# Fitting a minibinder to a DUF177 protein

How can one small protein complement a surface that mixes oily side chains, exposed backbone and charges of both signs? That is the problem posed by this site on a DUF177 domain-containing protein from Saprospirales, where a 64-residue minibinder meets strands, loops and a short helix.

Target sequence: MKLRCAENSVRLRVSRSDLDRLDLEGRVQDRVGLPDGGSLVFALYLTEEAVDYQVHWRENTLSVGLPAAAGRSWIATDEVGLEERLPLPGGGALHLLVEKDFPCKHQPEVDRADTFTELAEKIQREE

Starting binder: GDYVPAILNKGKLWFRDYDDDSHVIPIEDILLEEDENGFYYLYRRDKNGVFRYVLKVLVNVIEQ

Predicted complex (target, then binder):
Amino acid sequence: MKLRCAENSVRLRVSRSDLDRLDLEGRVQDRVGLPDGGSLVFALYLTEEAVDYQVHWRENTLSVGLPAAAGRSWIATDEVGLEERLPLPGGGALHLLVEKDFPCKHQPEVDRADTFTELAEKIQREE
Amino acid sequence: GDYVPAILNKGKLWFRDYDDDSHVIPIEDILLEEDENGFYYLYRRDKNGVFRYVLKVLVNVIEQ
């Protein structure tokens, strides 16, 4: 799973194995180990307890919560991703983006079996 | 020519630019001009309502 942050946004890209773990266990996470023994954790989870998307920072963990209905529909279909803007205290919004990792032409030979290559393939009609 | 794959899904165009940044744009805020080879020149409406060229795309349509 990949995390990108810029311009008051949180963006998660999920691989096939990330999505399968989210589906099976209701949660997927990744960890960045640090030389001082600490770590940064970022996680994606499904929640039955909320109707809204959630973003929390706690105990060196950035957690992104999807309403279970939206998350399960996204998992079960060819839907590329989920996008939301969450109001901030004092004004403005966090831009939240959660998407399936589809191949990019300029990416090196990454594990294509673990990407959503079908979302980037052009469907051709049989003539 | 250089291009990126783009996905049209649920009235939005999804693509990653050459800096690997993800974009999701409502179809009402884009223009696509087909070239002779079946690729599209992508234009995006800016904050002033003017369509600006972004990049060339190969579009895959995902129904639903």

All structures and binding outcomes here are computational predictions, and none has been measured. Each step mutates the running best, at first the starting binder.

## Step 1: P5A/F15M

Binder Pro5, in strand 1, rests against target Cys104, while Phe15, in strand 2, grazes target Phe102. What happens when both are replaced?

Predicted affinity is lower, and the starting binder stays. The variant cannot be placed reliably on the target, so neither mutation can be singled out.

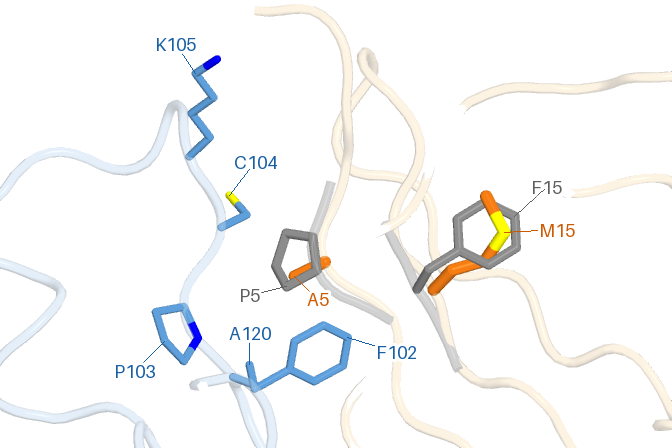
P5A/F15M near target Phe102 and Cys104, with old side chains gray, new ones orange and target residues blue. Throughout, dashed lines are the polar contacts of just the one model drawn; the discussion ignores those that don't recur across predictions.

## Step 2: G1T

Binder Gly1 only brushes target Lys105. Does a side chain here matter?

Predicted affinity is essentially unchanged, and Gly1 stays. Threonine finds no lasting partner, probably because this end of the chain lies at the interface's fringe.

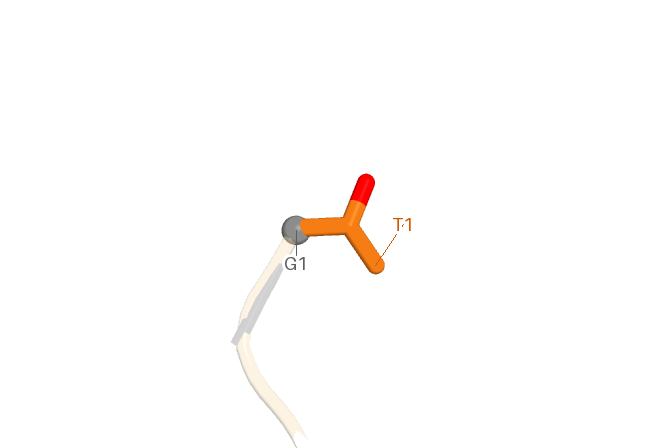
G1T, with no target residue close enough to draw.

## Step 3: I7S

Binder Ile7, in strand 1, nestles among target Val80, Phe102 and Leu119. How does serine fare there?

Predicted affinity is far lower, so Ile7 remains. No dependable binding arrangement emerges. A small polar side chain probably leaves this hydrophobic patch unfilled.

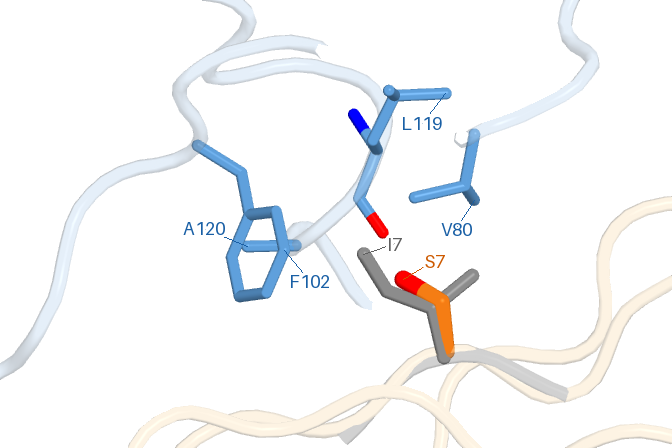
I7S laid onto the earlier design's pose, beside target Val80, Phe102 and Leu119.

## Step 4: I7M

What if flexible methionine replaces binder Ile7 against those same three residues?

Predicted affinity holds about level, and isoleucine is kept. Methionine reaches all three, and binder Trp14 adds a contact with target Leu82. Together with the serine result, this suggests that nonpolar bulk matters more than exact shape.

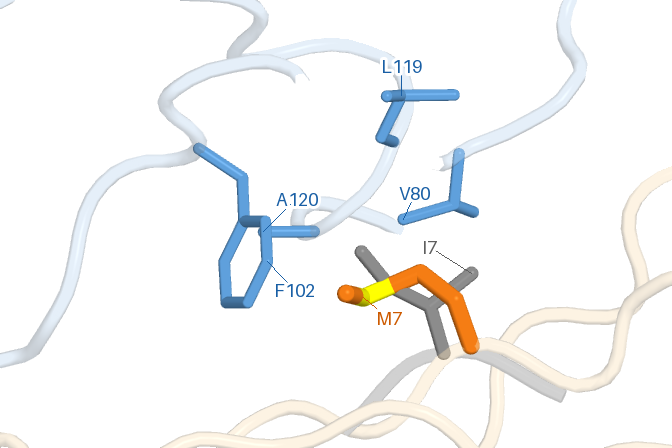
I7M beside target Val80, Phe102 and Leu119.

## Step 5: R16H

Binder Arg16, in strand 2, forms a salt bridge with target Asp101 and a hydrogen bond to the Phe102 backbone. It also lies against Phe102 and the like-charged Arg13. How does histidine compare?

Predicted affinity is higher, and R16H enters the running best. His16 gives up both polar links, still touches target Arg13 and Phe102, and hydrogen-bonds to Glu99. A mostly neutral ring likely relieves the repulsion from Arg13.

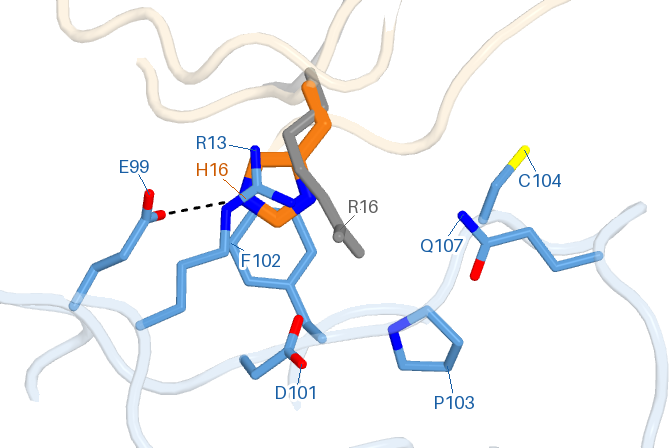
R16H among target Arg13, Glu99, Asp101 and Phe102.

## Step 6: N9Q

Binder Asn9, in strand 1, touches target Val80 and hydrogen-bonds to its backbone. What does a longer amide do?

Predicted affinity scarcely moves, and Asn9 stays. Glutamine keeps that bond, adds bonds to target Asp78 and leans on Glu79, while binder Lys10 stops resting against Glu79. The gains and losses may cancel.

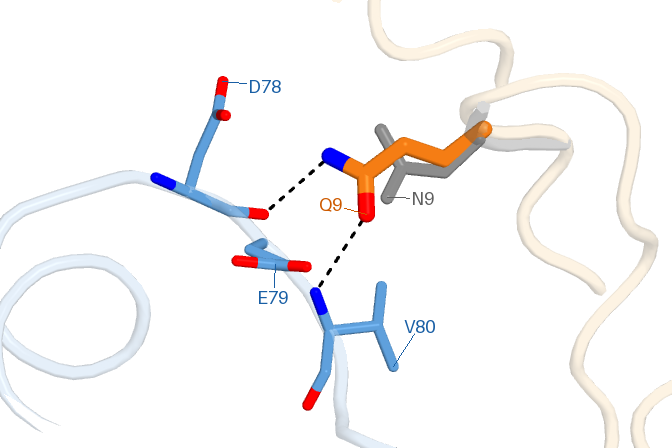
N9Q beside target Asp78, Glu79 and Val80, with the old binder laid onto the new pose.

## Step 7: N60A

Binder Asn60, in strand 6, hydrogen-bonds to the backbone of target Leu119. What follows from trimming it to alanine?

The result is far lower predicted affinity, so asparagine remains. Ala60 merely skims target Ile123. It probably offers the helix too little, lacking both the amide and its bulk.

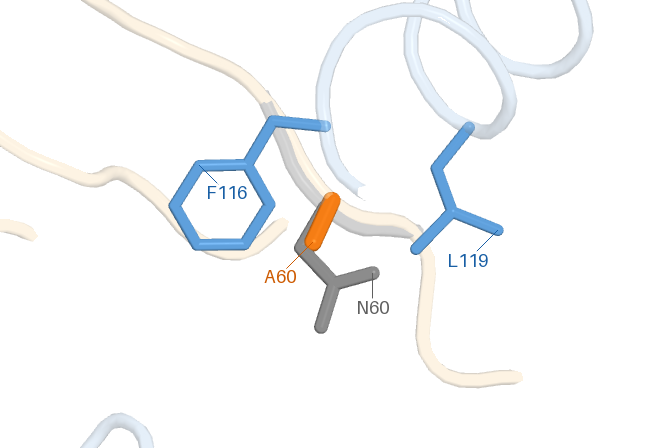
N60A near target Phe116 and Leu119, with the old binder laid onto the new pose.

## Step 8: N9Q/Q64L

Binder Asn9 bonds to the target's Val80 backbone, and terminal Gln64 lightly touches target Thr77. How do glutamine and leucine fare together?

Predicted affinity is higher, and both mutations carry forward. Gln9 bonds to the backbone of target Asp78 and Val80, while Leu64 lies along Asp78 and Glu79. Since N9Q alone was neutral, leucine probably supplies the gain, alone or with Gln9, by covering these acidic residues' carbon atoms.

Binder Lys10 again loses its close fit with Glu79. Asn60 trades its Leu119 bond for contact with target Ala120, so that particular bond appears dispensable.

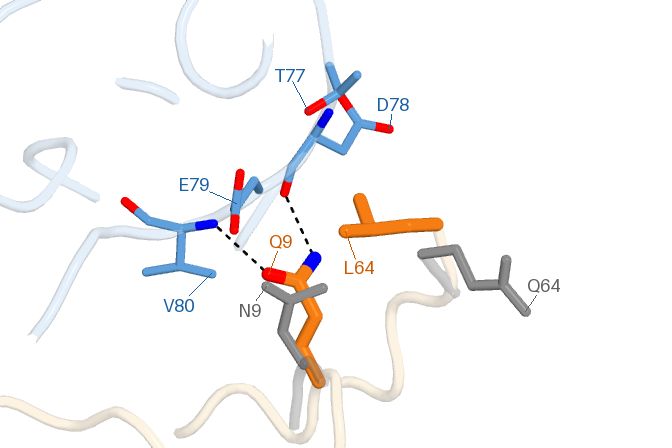
N9Q/Q64L beside target Thr77, Asp78, Glu79 and Val80.

## Step 9: I62V

Binder Ile62, in strand 6, touches target Leu119. Does removing one carbon matter?

Predicted affinity is about the same, and Ile62 stays. Valine still reaches Leu119, so the extra carbon seems to contribute little.

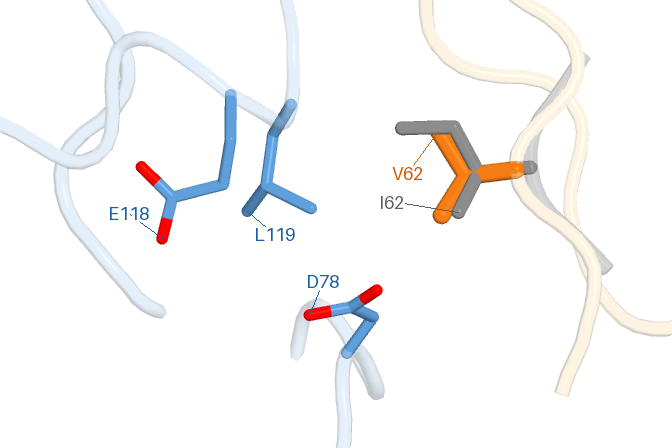
I62V near target Asp78, Glu118 and Leu119.

## Step 10: D21V/S22T/I62V

In strand 3, binder Asp21 forms a salt bridge with target Arg4. Ser22 pairs through its backbone with target Arg11 and hydrogen-bonds to Arg13 and Glu99, while Ile62 meets Leu119. What comes of changing all three?

The trio gives higher predicted affinity and joins the running best. Thr22 preserves serine's bonds and adds close contact with target Leu97 and Glu99. Val21 only grazes Arg4 and Arg11, and Val62 keeps Leu119. Binder Asp20 also loses its salt bridge to Arg4, while Asp19 gains a backbone bond there.

Threonine's extra methyl is a plausible cause. However, although I62V alone was neutral, nothing separates S22T from D21V.

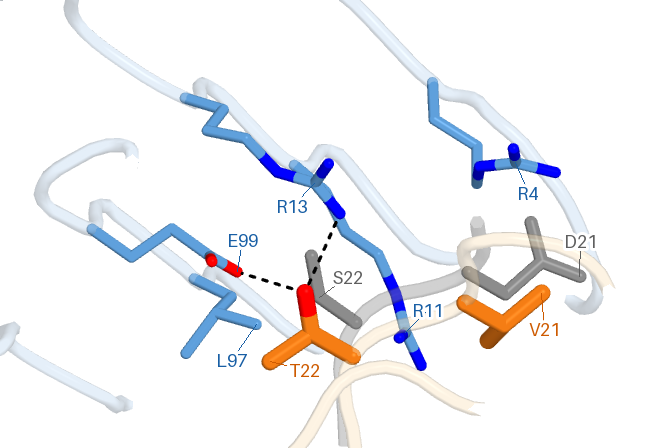
D21V and S22T near target Arg4, Arg11, Arg13, Leu97 and Glu99.

## Step 11: T22A/V61I

Binder Thr22 engages target Arg11, Arg13, Leu97 and Glu99, whereas Val61, in strand 6, has no consistent target partner. How do alanine and isoleucine compare?

Predicted affinity is much lower, and the pair is dropped. Ala22 retains only the backbone bond to Arg11, and binder Asp19 loses its bond to target Arg4. Ile61 stays clear of the target. Losing threonine's hydroxyl and methyl is the likelier cause, though V61I could affect the fold.

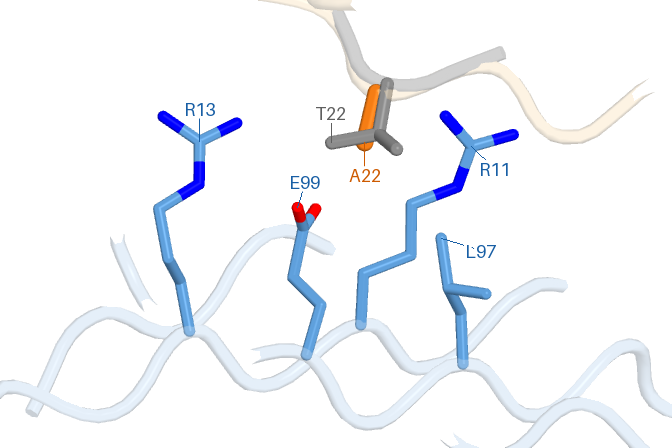
T22A beside target Arg11, Arg13, Leu97 and Glu99.

## Step 12: Q9D/T22L/L64E

Binder Gln9 and Leu64 line the target's Asp78–Glu79 loop, and Thr22 bonds to Arg13 and Glu99. What do two acids and a leucine do in their places?

Predicted affinity comes out far lower, with no trustworthy placement, and the running best stands. The new acids may repel the acidic loop, and Leu22 lacks a hydroxyl, but their separate effects are unknown.

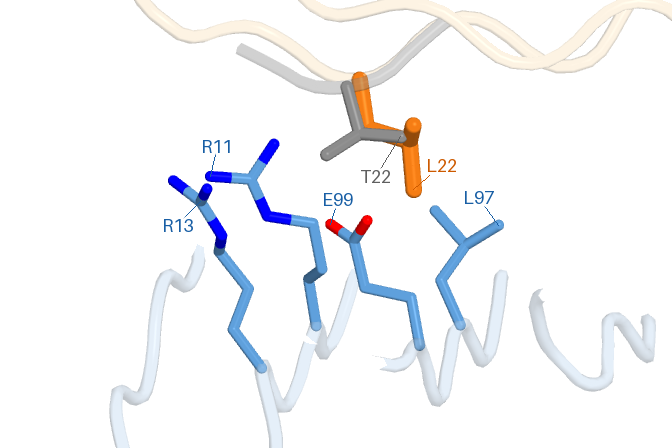
T22L beside target Arg11, Arg13, Leu97 and Glu99.

## Step 13: F15M

Binder Phe15 makes only glancing contact with target Phe102. What does methionine do here on its own?

Predicted affinity is lower, so Phe15 stays. Met15 has no regular target contact, while binder Pro5 now touches Phe102. These contacts do not explain the drop; the ring may support the binder's own fold. F15M could therefore have contributed to the loss in step 1.

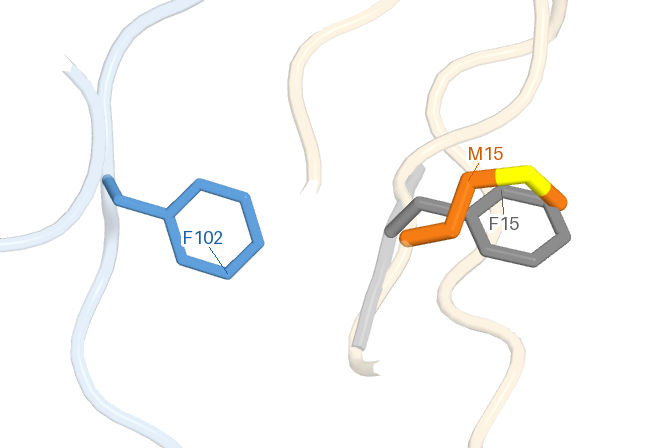
F15M near target Phe102.

## Step 14: V24L/L58F

Binder Val24, in strand 3, touches target Glu83 and Leu97, and Leu58, in strand 6, touches Gln124. What happens when both grow?

Predicted affinity is far lower, and neither mutation is kept. Leu24 holds Glu83 but loses Leu97, while Phe58 leaves Gln124 and just brushes target Ala120. Either larger shape may fit poorly.

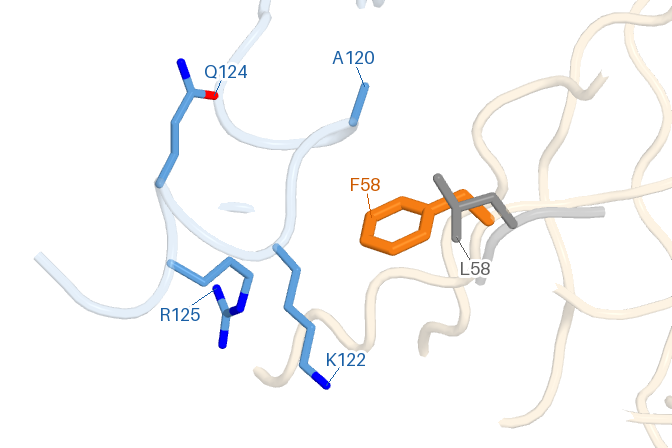
L58F near target Ala120, Lys122, Gln124 and Arg125.

## Step 15: P5N/K47S/L58E

Binder Pro5 touches target Cys104, Leu58 touches Gln124, and Lys47 sits in a loop without a regular partner. How does this polar trio perform?

Predicted affinity shows no clear change, and the running best stands. Asn5 bonds to the backbone of target Lys105 and touches Ala120, Glu58 lies against Lys122, and Ser47 stays free. Binder Tyr18 and Asp20 also reach target His106 and Gln107, respectively. The new contacts may simply offset the old.

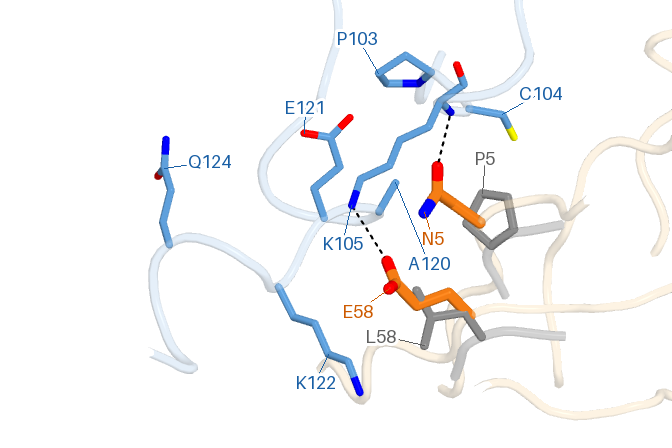
P5N and L58E near target Cys104, Lys105, Ala120, Lys122 and Gln124.

## Step 16: I27E

Binder Ile27 lies in a loop with no persistent target contact. Does a charge here matter?

Predicted affinity stays about level, and Ile27 remains. Glutamate also finds no partner, which likely explains the indifference, although binder Asp19 loses its backbone bond to target Arg4.

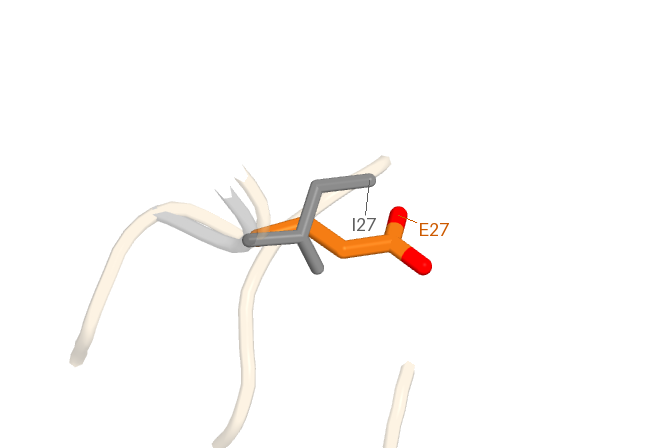
I27E, with no target residue close enough to draw.

## The resulting binder

The overall best comes from step 10 and carries N9Q/R16H/D21V/S22T/I62V/Q64L. Its predicted affinity is far higher than the starting binder's, and its interface is modelled with confidence.

Its sequence: GDYVPAILQKGKLWFHDYDDVTHVIPIEDILLEEDENGFYYLYRRDKNGVFRYVLKVLVNVVEL

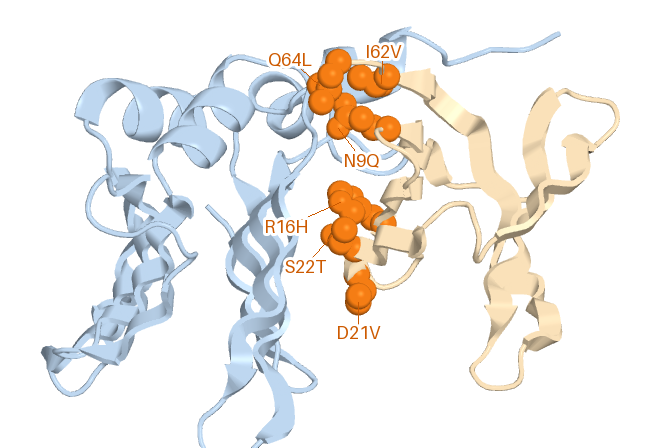
The whole complex, with the target pale blue, the binder pale orange and side chains that differ from the start as orange spheres.

## What this target wants

The predictions favor a sizeable hydrophobic side chain, isoleucine or methionine, at binder position 7 against target Val80, Phe102 and Leu119. Binder Trp14, never mutated, covers target Val80, Gly81 and Leu97. Beside target Arg13 and Glu99, histidine is preferred to arginine at binder position 16, and the best design has a compact hydroxyl-bearing residue, threonine, at 22.

Along the target's acidic loop, the favored binder pairs an amide at 9 with leucine at 64. Asparagine at 60 and isoleucine or valine at 62 suit the target's helix, and Phe15 is worth keeping despite its slight contact.

The predictions argue against serine at binder position 7, alanine at 60 and methionine at 15. With less certainty, because these mutations came in groups, they also disfavor removing the hydroxyl at 22, placing acids at 9 and 64, and enlarging 24 and 58.